Design review of a minibinder against a gammaproteobacterial DUF4166 domain-containing protein

Target sequence: MPSVLAKNWFGDKFNNLHPLLQKLHTEGGRLTGDVEIYYGKGLAGVIGGRLAKKMNLPSEGTHQLVVSISHDNDGLHWGRCFDNQALVKSLFKPVGHIEQGYWIETTGPLSMKLTVDINNGGWFWRCLNVNFLGVPIPRWLIPKANAYKIIENGKYRFHVEFSLPIIGSLVSYHGLLRAENS

Starting binder, 74 residues: SSSFFERIADFLLFRPIYRYISYVLAVRYRREGDEELAERAIRIAASDDRDEMERFIREFLSERGLDDDELYIF

Co-folded model of the target and the binder:
Amino acid sequence: MPSVLAKNWFGDKFNNLHPLLQKLHTEGGRLTGDVEIYYGKGLAGVIGGRLAKKMNLPSEGTHQLVVSISHDNDGLHWGRCFDNQALVKSLFKPVGHIEQGYWIETTGPLSMKLTVDINNGGWFWRCLNVNFLGVPIPRWLIPKANAYKIIENGKYRFHVEFSLPIIGSLVSYHGLLRAENS
Amino acid sequence: SSSFFERIADFLLFRPIYRYISYVLAVRYRREGDEELAERAIRIAASDDRDEMERFIREFLSERGLDDDELYIF
């Protein structure tokens, strides 16, 4: 049922998150709504399109999104379902505590170490590094990820953007989701 | 997208990253004692052919059940 993994990772700072974010990251839940997906133009769009394909994102435009959030002793399970298609699952594992620790997300050969900044009740991911089969990938070969989730008028606002210096935004997606009673 | 932007994208990002990964795989094969595949990885990285490097990487990952077709972030 409820999990203490996220709460323990944040320590006292967990209370700085909006109450709905606290609830979602202890009890889980289901979020529904629309997502808007945008690709960059020209060169940015070519790079963004290839990245989006690797991320299994649907085409540019508006899509229905259902997010299923659950927890177990391994961590935070984050399922995404676009347009009633197959569920896409991620696992985020907390390590240590917010002061010196991180979260790990692994997808195939890649693993990301992430930390979280809290701002005005919101959860802002910050990528620390990306590894391929345990070997660090040089930072200049990795697009910068800007990802956050906040509560806006009782609804779940999220934003993910990947960008490169000078070239700009490659691909981004965002949405405003309703949390469902369960 | 245009052929011009495709070539620039390959030059600036995809060839360098696949080249780096191909060399990582060469080291991995050498540690596993497969010198023939390690030398093949080096030759493919030196060719700087994006499609050949990508195919080589995909074959490596597929053989190990580590397909990289899906990268799930957030």

All structures and binding changes here come from a computational model of the interface, and none is measured.

Against the target, the I21Y, D69Y, L71F variant is predicted to perform better than the starting design. In helix 1, Tyr21 keeps the contact with target Phe132 and adds Ile137. In the binder's C-terminal tail, Tyr69 packs along target Thr107 to Pro109 and hydrogen-bonds to the Gly108 backbone, while Phe71 trades leucine's contacts for target Arg50. The pose also moves, so no single substitution can take the credit. This variant becomes the reference, the best design so far, on which further substitutions are made.

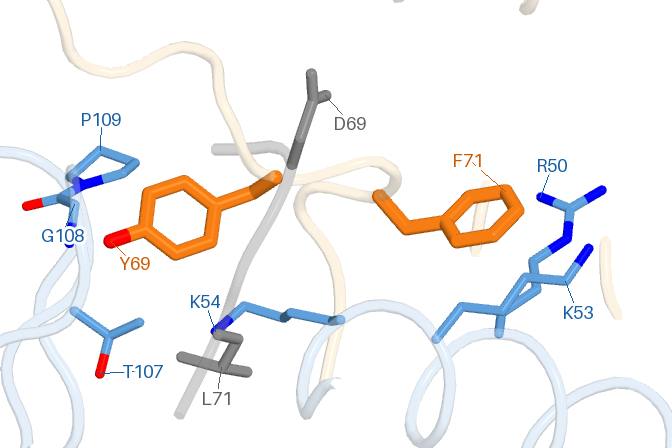
L71F and D69Y near target Arg50, Lys54 and Thr107 to Pro109, with old side chains in gray overlaid on the new pose, new ones in orange and target residues in blue. Each close-up shows one of several predicted models, with close polar atoms joined by dashes; the discussion ignores those that don't recur across predictions.

It seems from the model that F5L, Y18H and F74R together are unfavorable to binding. In helix 1, Leu5 keeps its partners and His18 gives up only a marginal contact. The likelier cost is at the tail's tip, where Phe74 lay against target Leu51, Met112, Val130, Ile142 and Pro143, and the charged Arg74 only grazes the target.

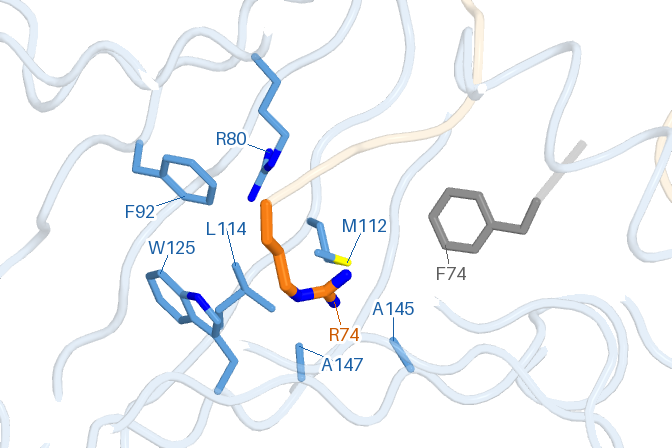
F74R, overlaid on the new pose, with target Arg80, Phe92, Met112 and Trp125.

Assuming the binder acquires I57W, the complex is expected to be far less stable. The helix 3 tryptophan packs against target Phe132 and Leu133, but the binder shifts and helix 1 loses contacts with target Ile47, Leu141 and the Pro136 backbone. The bulky ring probably levers the binder out of position.

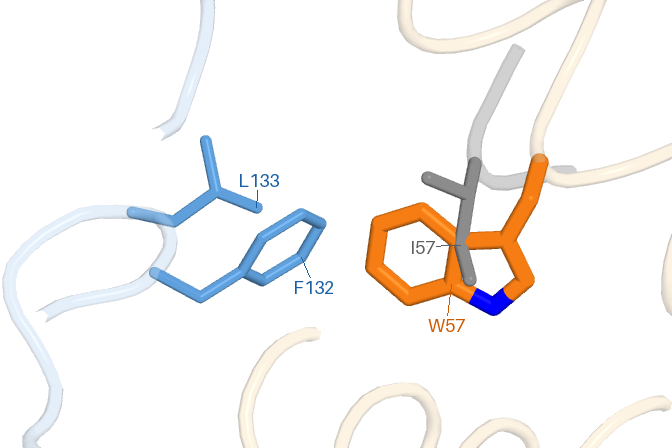
I57W with target Phe132 and Leu133.

The predicted interface with F5L, A9Y and I73V is far worse than the reference's, and no reliable pose emerges. Binder Phe5 had covered target Gly42 and Leu43, and Ile73 had made little contact. Crowding is a plausible cause, since tyrosine replaces the small Ala9 where helix 1 meets target Ile47.

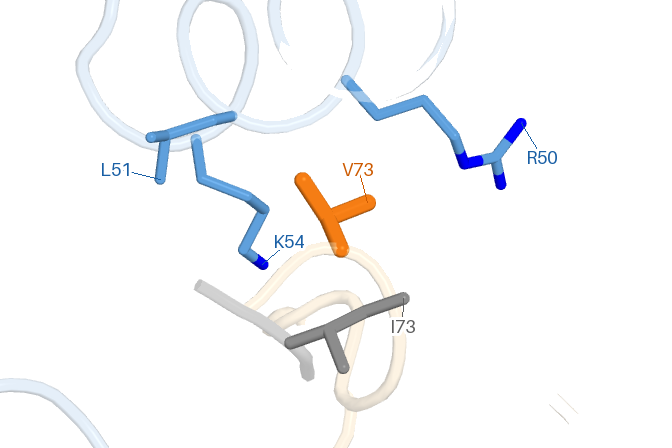
I73V with target Arg50, Leu51 and Lys54.

Put simply, S2G, E6D and L61R are predicted to make the binder stick far less tightly. The model cannot place this variant with confidence. Near the N-terminus, Ser2 and Glu6 only brushed target Val46, whereas Leu61 in helix 3 rested on target Pro109. A charge at that nonpolar contact is one suspect, though it is not tested alone.

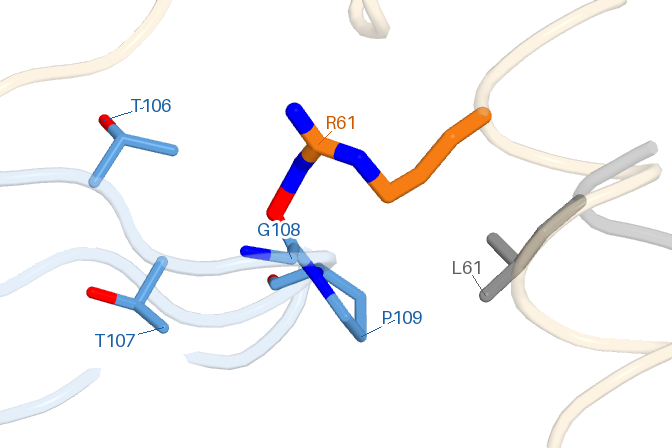
L61R with target Thr106 to Pro109.

The Y20F variant shows better predicted binding and becomes the reference. Removing the hydroxyl from this helix 1 ring sacrifices a hydrogen bond to the target's Pro136 backbone, but Phe20 keeps the packing on Pro136, Ile137 and Pro138 and adds Val135. This greasy loop apparently values a nonpolar ring above the hydrogen bond.

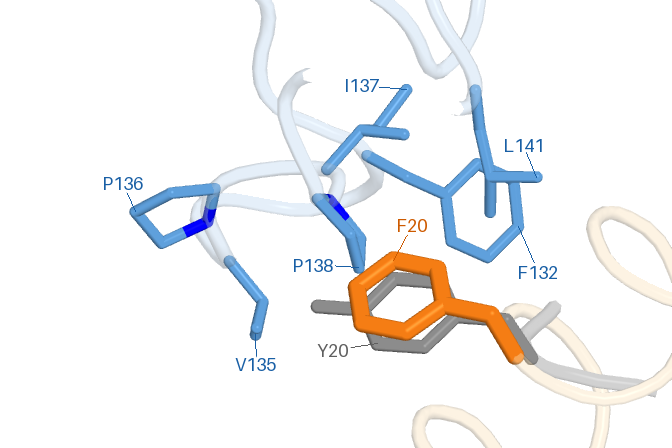
Y20F with target Val135 to Pro138 and Leu141.

Against the target, the L13N, I57Q, F71L form is expected to perform far worse than the reference. Polar Asn13 in helix 1 gives up leucine's packing on target Ile47 and Leu141, a likely source of harm. Gln57 has no steady partner, Leu71 exchanges target Pro109 for Met55 and Leu110, and the shifted pose separates binder Phe20 from target Pro136.

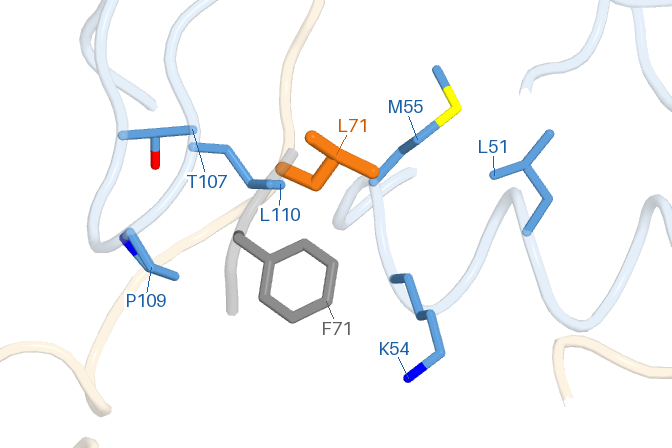
F71L with target Lys54, Met55, Pro109 and Leu110.

It seems that reverting with Y69D is inconsequential for predicted binding, and Tyr69 stays. In the current reference this tail tyrosine only skims target Thr107, while the aspartate's backbone hydrogen-bonds to target Lys54. Position 69 evidently contributes little here.

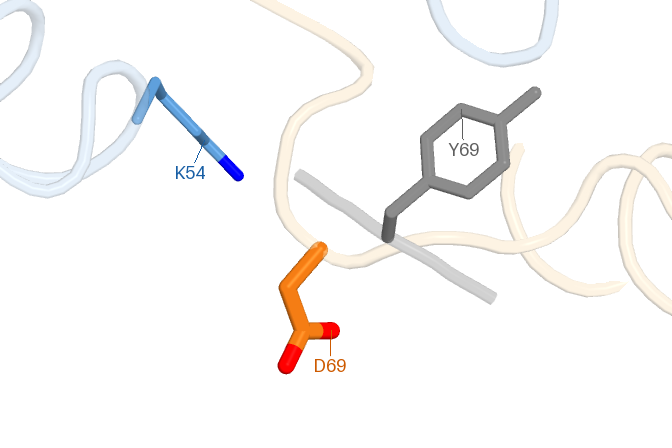
Y69D, overlaid on the new pose, with target Lys54.

With L13N, E70N and F74V, the modelled complex is far less stable. Asn13 again abandons target Ile47 and Leu141, and the pose changes. In the tail, Asn70 gains contacts with target Met55, Asn56 and Thr107, while Val74 loses a faint one with Pro143. Two heavy losses now share Asn13, which implicates it without isolating it.

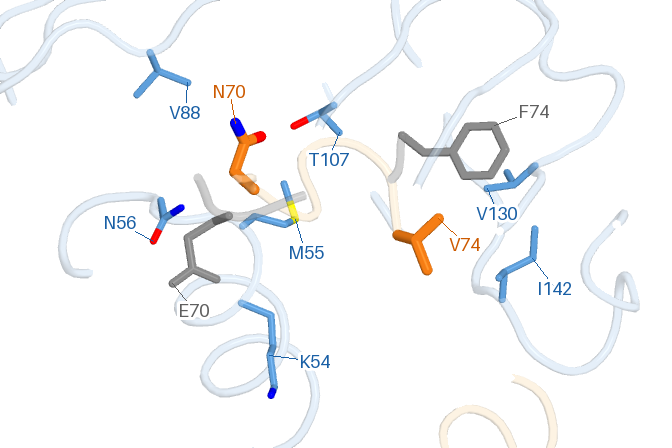
F74V and E70N, overlaid on the new pose, with target Met55, Asn56, Thr107 and Ile142.

The interface computed for Y21W is far worse than the reference's. Trp21 still meets target Phe132 but swaps Ile137 for Val135. The binder moves, and its Ala9, Leu13 and Phe20 lose target Ile47, Leu141 and Pro136, respectively. The larger ring seems unable to fit without unseating helix 1.

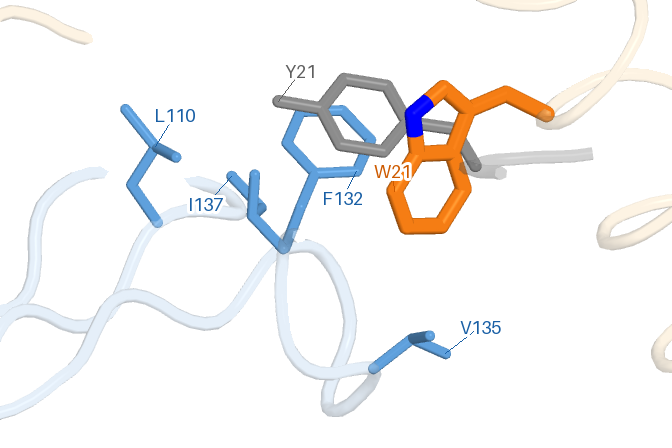
Y21W with target Phe132, Val135 and Ile137.

Put simply, F20D is expected to loosen the binder's grip greatly, and it yields no dependable pose. A short, charged aspartate presumably cannot cover target Val135 to Pro138 as the ring does, and it would be costly to bury there.

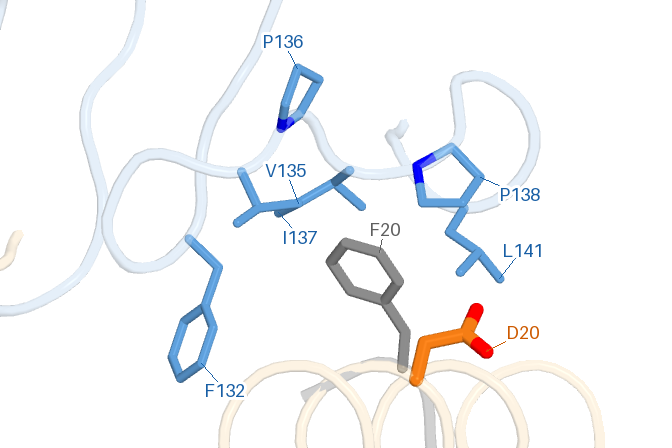
F20D, laid onto the reference's pose, with target Val135 to Pro138.

The F71W variant shows essentially unchanged predicted binding and is not kept. Phe71 packed on target Lys54 and Pro109, whereas Trp71 only brushes Leu110. New hydrogen bonds from binder Arg28 to the target's Leu133 backbone and from the binder's Phe74 backbone to target Arg50 may compensate.

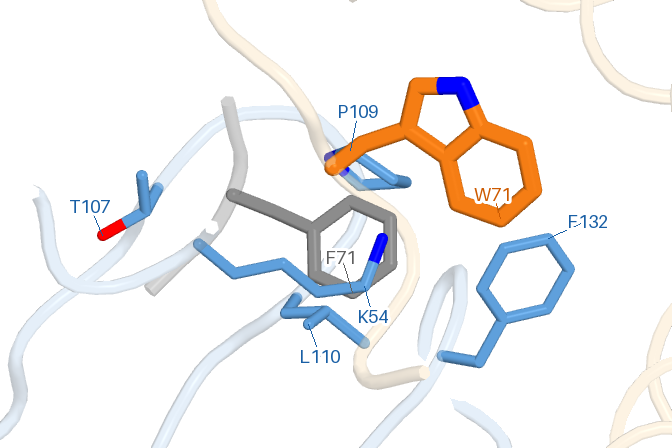
F71W with target Lys54, Pro109 and Leu110.

Against the target, the A9I form performs far worse than the reference in the model. Ile9 touches target Leu43 and Val46 as well as Ile47, but binder Leu13 loses target Leu141 and binder Phe14 loses target Ile47. The branched side chain probably props helix 1 away from the surface, consistent with the earlier result involving Tyr9.

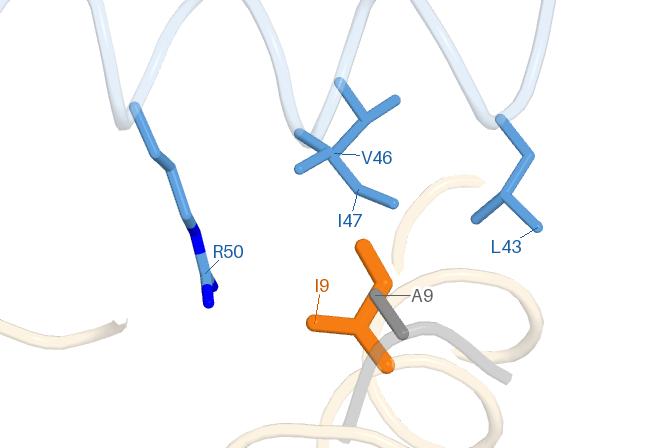
A9I with target Leu43, Val46, Ile47 and Arg50.

It seems that L66M, Y72K and I73G together make little difference to predicted binding, so the reference stands. Met66, in the loop after helix 3, adds target Pro109 and Leu133. Lys72 and Gly73 give up packing on target Met55 and Leu110 but form hydrogen bonds with target Lys89 and Tyr173. The tail appears to have several comparable resting places.

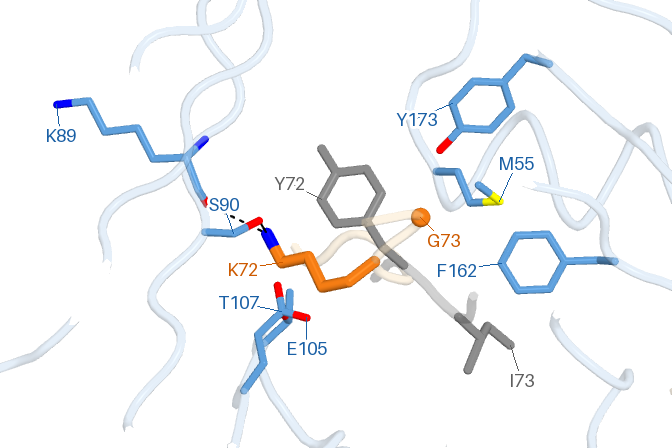
Y72K and I73G, overlaid on the new pose, with target Met55, Lys89, Thr107 and Tyr173.

Given A9I, L13M and F74T, the complex is predicted to be far less stable. Met13 keeps target Ile47 but exchanges Leu141 for Leu164, and Thr74 hydrogen-bonds to target Arg80. As the pose shifts, binder Phe5 and Ile8 lose target Gly42 and Leu43, respectively. Ile9, damaging on its own, could account for the result.

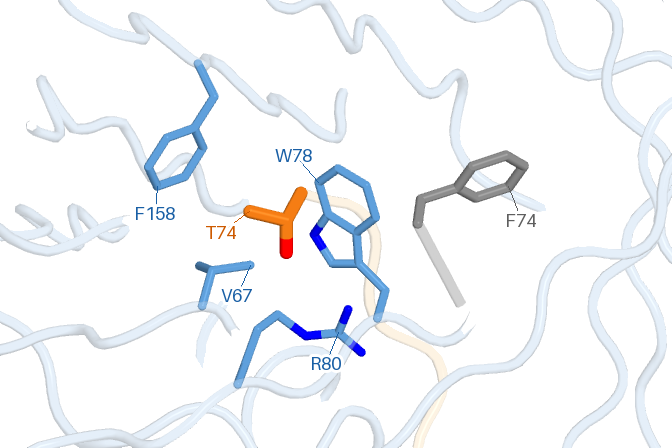
F74T, overlaid on the new pose, with target Arg80 and Phe158.

The predicted interface with L61V, Y69R and I73L is about equal to the reference's, and these substitutions are not retained. Val61 preserves the nonpolar contact with target Pro109, Arg69 is as loosely engaged as the tyrosine, and Leu73 moves from target Leu110 to Ile142, another hydrophobic partner.

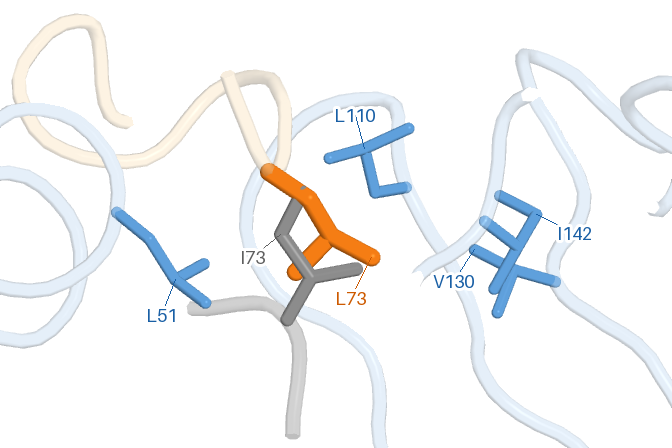
I73L, overlaid on the new pose, with target Leu110 and Ile142.

Put simply, S2E, I17E and E70P are predicted to make the binder stick more tightly, and this variant becomes the reference. Glu2 has no steady contact, and Glu17 in helix 1 still packs on target Leu141. Pro70 settles against target Lys54, and binder Ile73 gains target Ile137 and Pro143, although binder Leu13 loses Leu141. Proline may stiffen the tail, and the glutamates may suit the target's basic residues, but the contacts do not establish the cause.

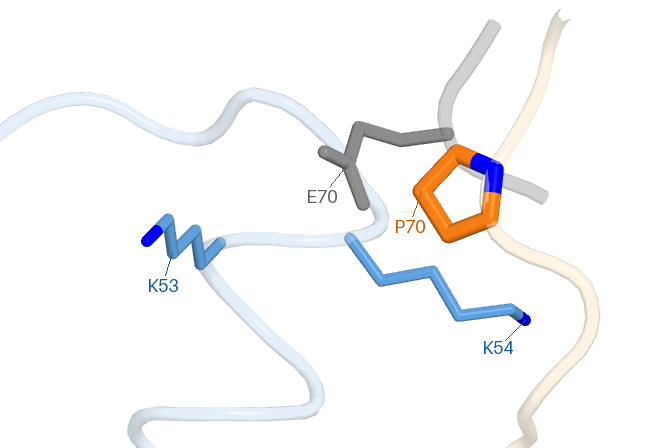
E70P with target Lys53 and Lys54.

The F14Q, Y21V, L25F variant shows far poorer predicted binding, with no trustworthy pose. All three sites lie in helix 1. The rings that packed on target Arg50 (Phe14) and on Phe132 and Ile137 (Tyr21) disappear, while Phe25 adds bulk beside target Phe132 and Leu133. Lost packing and crowding could both contribute.

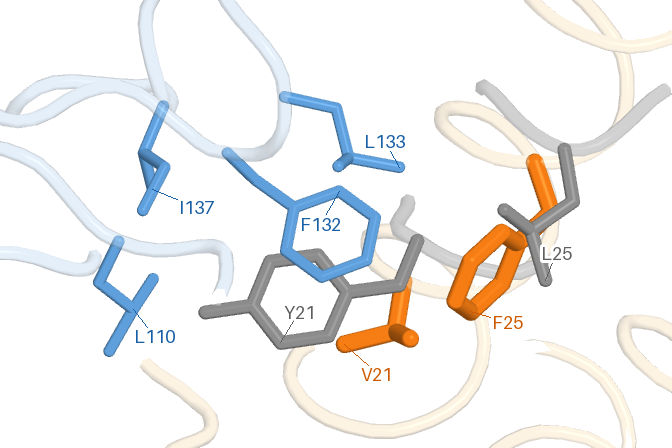
Y21V and L25F, laid onto the reference's pose, with target Phe132, Leu133 and Ile137.

The best design overall carries S2E, I17E, Y20F, I21Y, D69Y, E70P and L71F. It is predicted to bind far better than the start, with a confidently modelled interface.

Final binder: SESFFERIADFLLFRPEYRFYSYVLAVRYRREGDEELAERAIRIAASDDRDEMERFIREFLSERGLDDYPFYIF

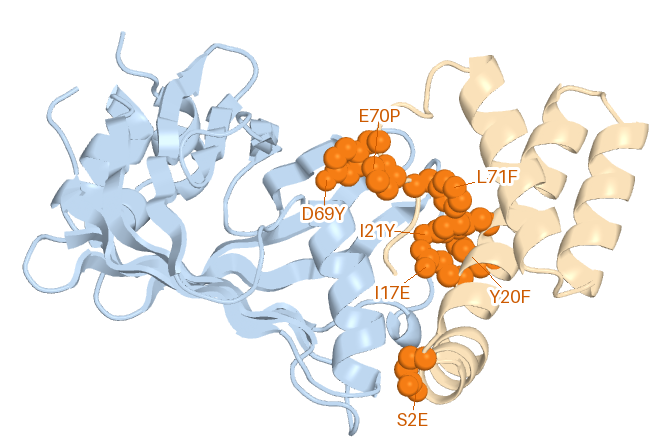
The final complex, with the target pale blue, the binder pale orange and side chains that differ from the start as orange spheres.

The predictions favor a closely seated, largely hydrophobic helix 1. At one end, binder Phe5, Ile8, Ala9 and Leu13 cover target Gly42, Leu43 and Ile47; position 9 should stay small, and 13 probably nonpolar. Further along, position 20 prefers phenylalanine against target Val135 to Pro138, while Tyr21 and Val24 cover target Phe132. In helix 3, leucine or valine at 61 suits target Pro109. The tail is more forgiving, especially at 69, although the best design has Pro70 against target Lys54 and Phe74 against target Ile47, Pro143 and Leu164, and every variant replacing Phe74 fares worse, always alongside other substitutions. The clearest things to avoid are aspartate at 20, tryptophan at 21 or 57, and bulk at 9, since in these models a larger side chain's extra contacts do not repay those lost along helix 1.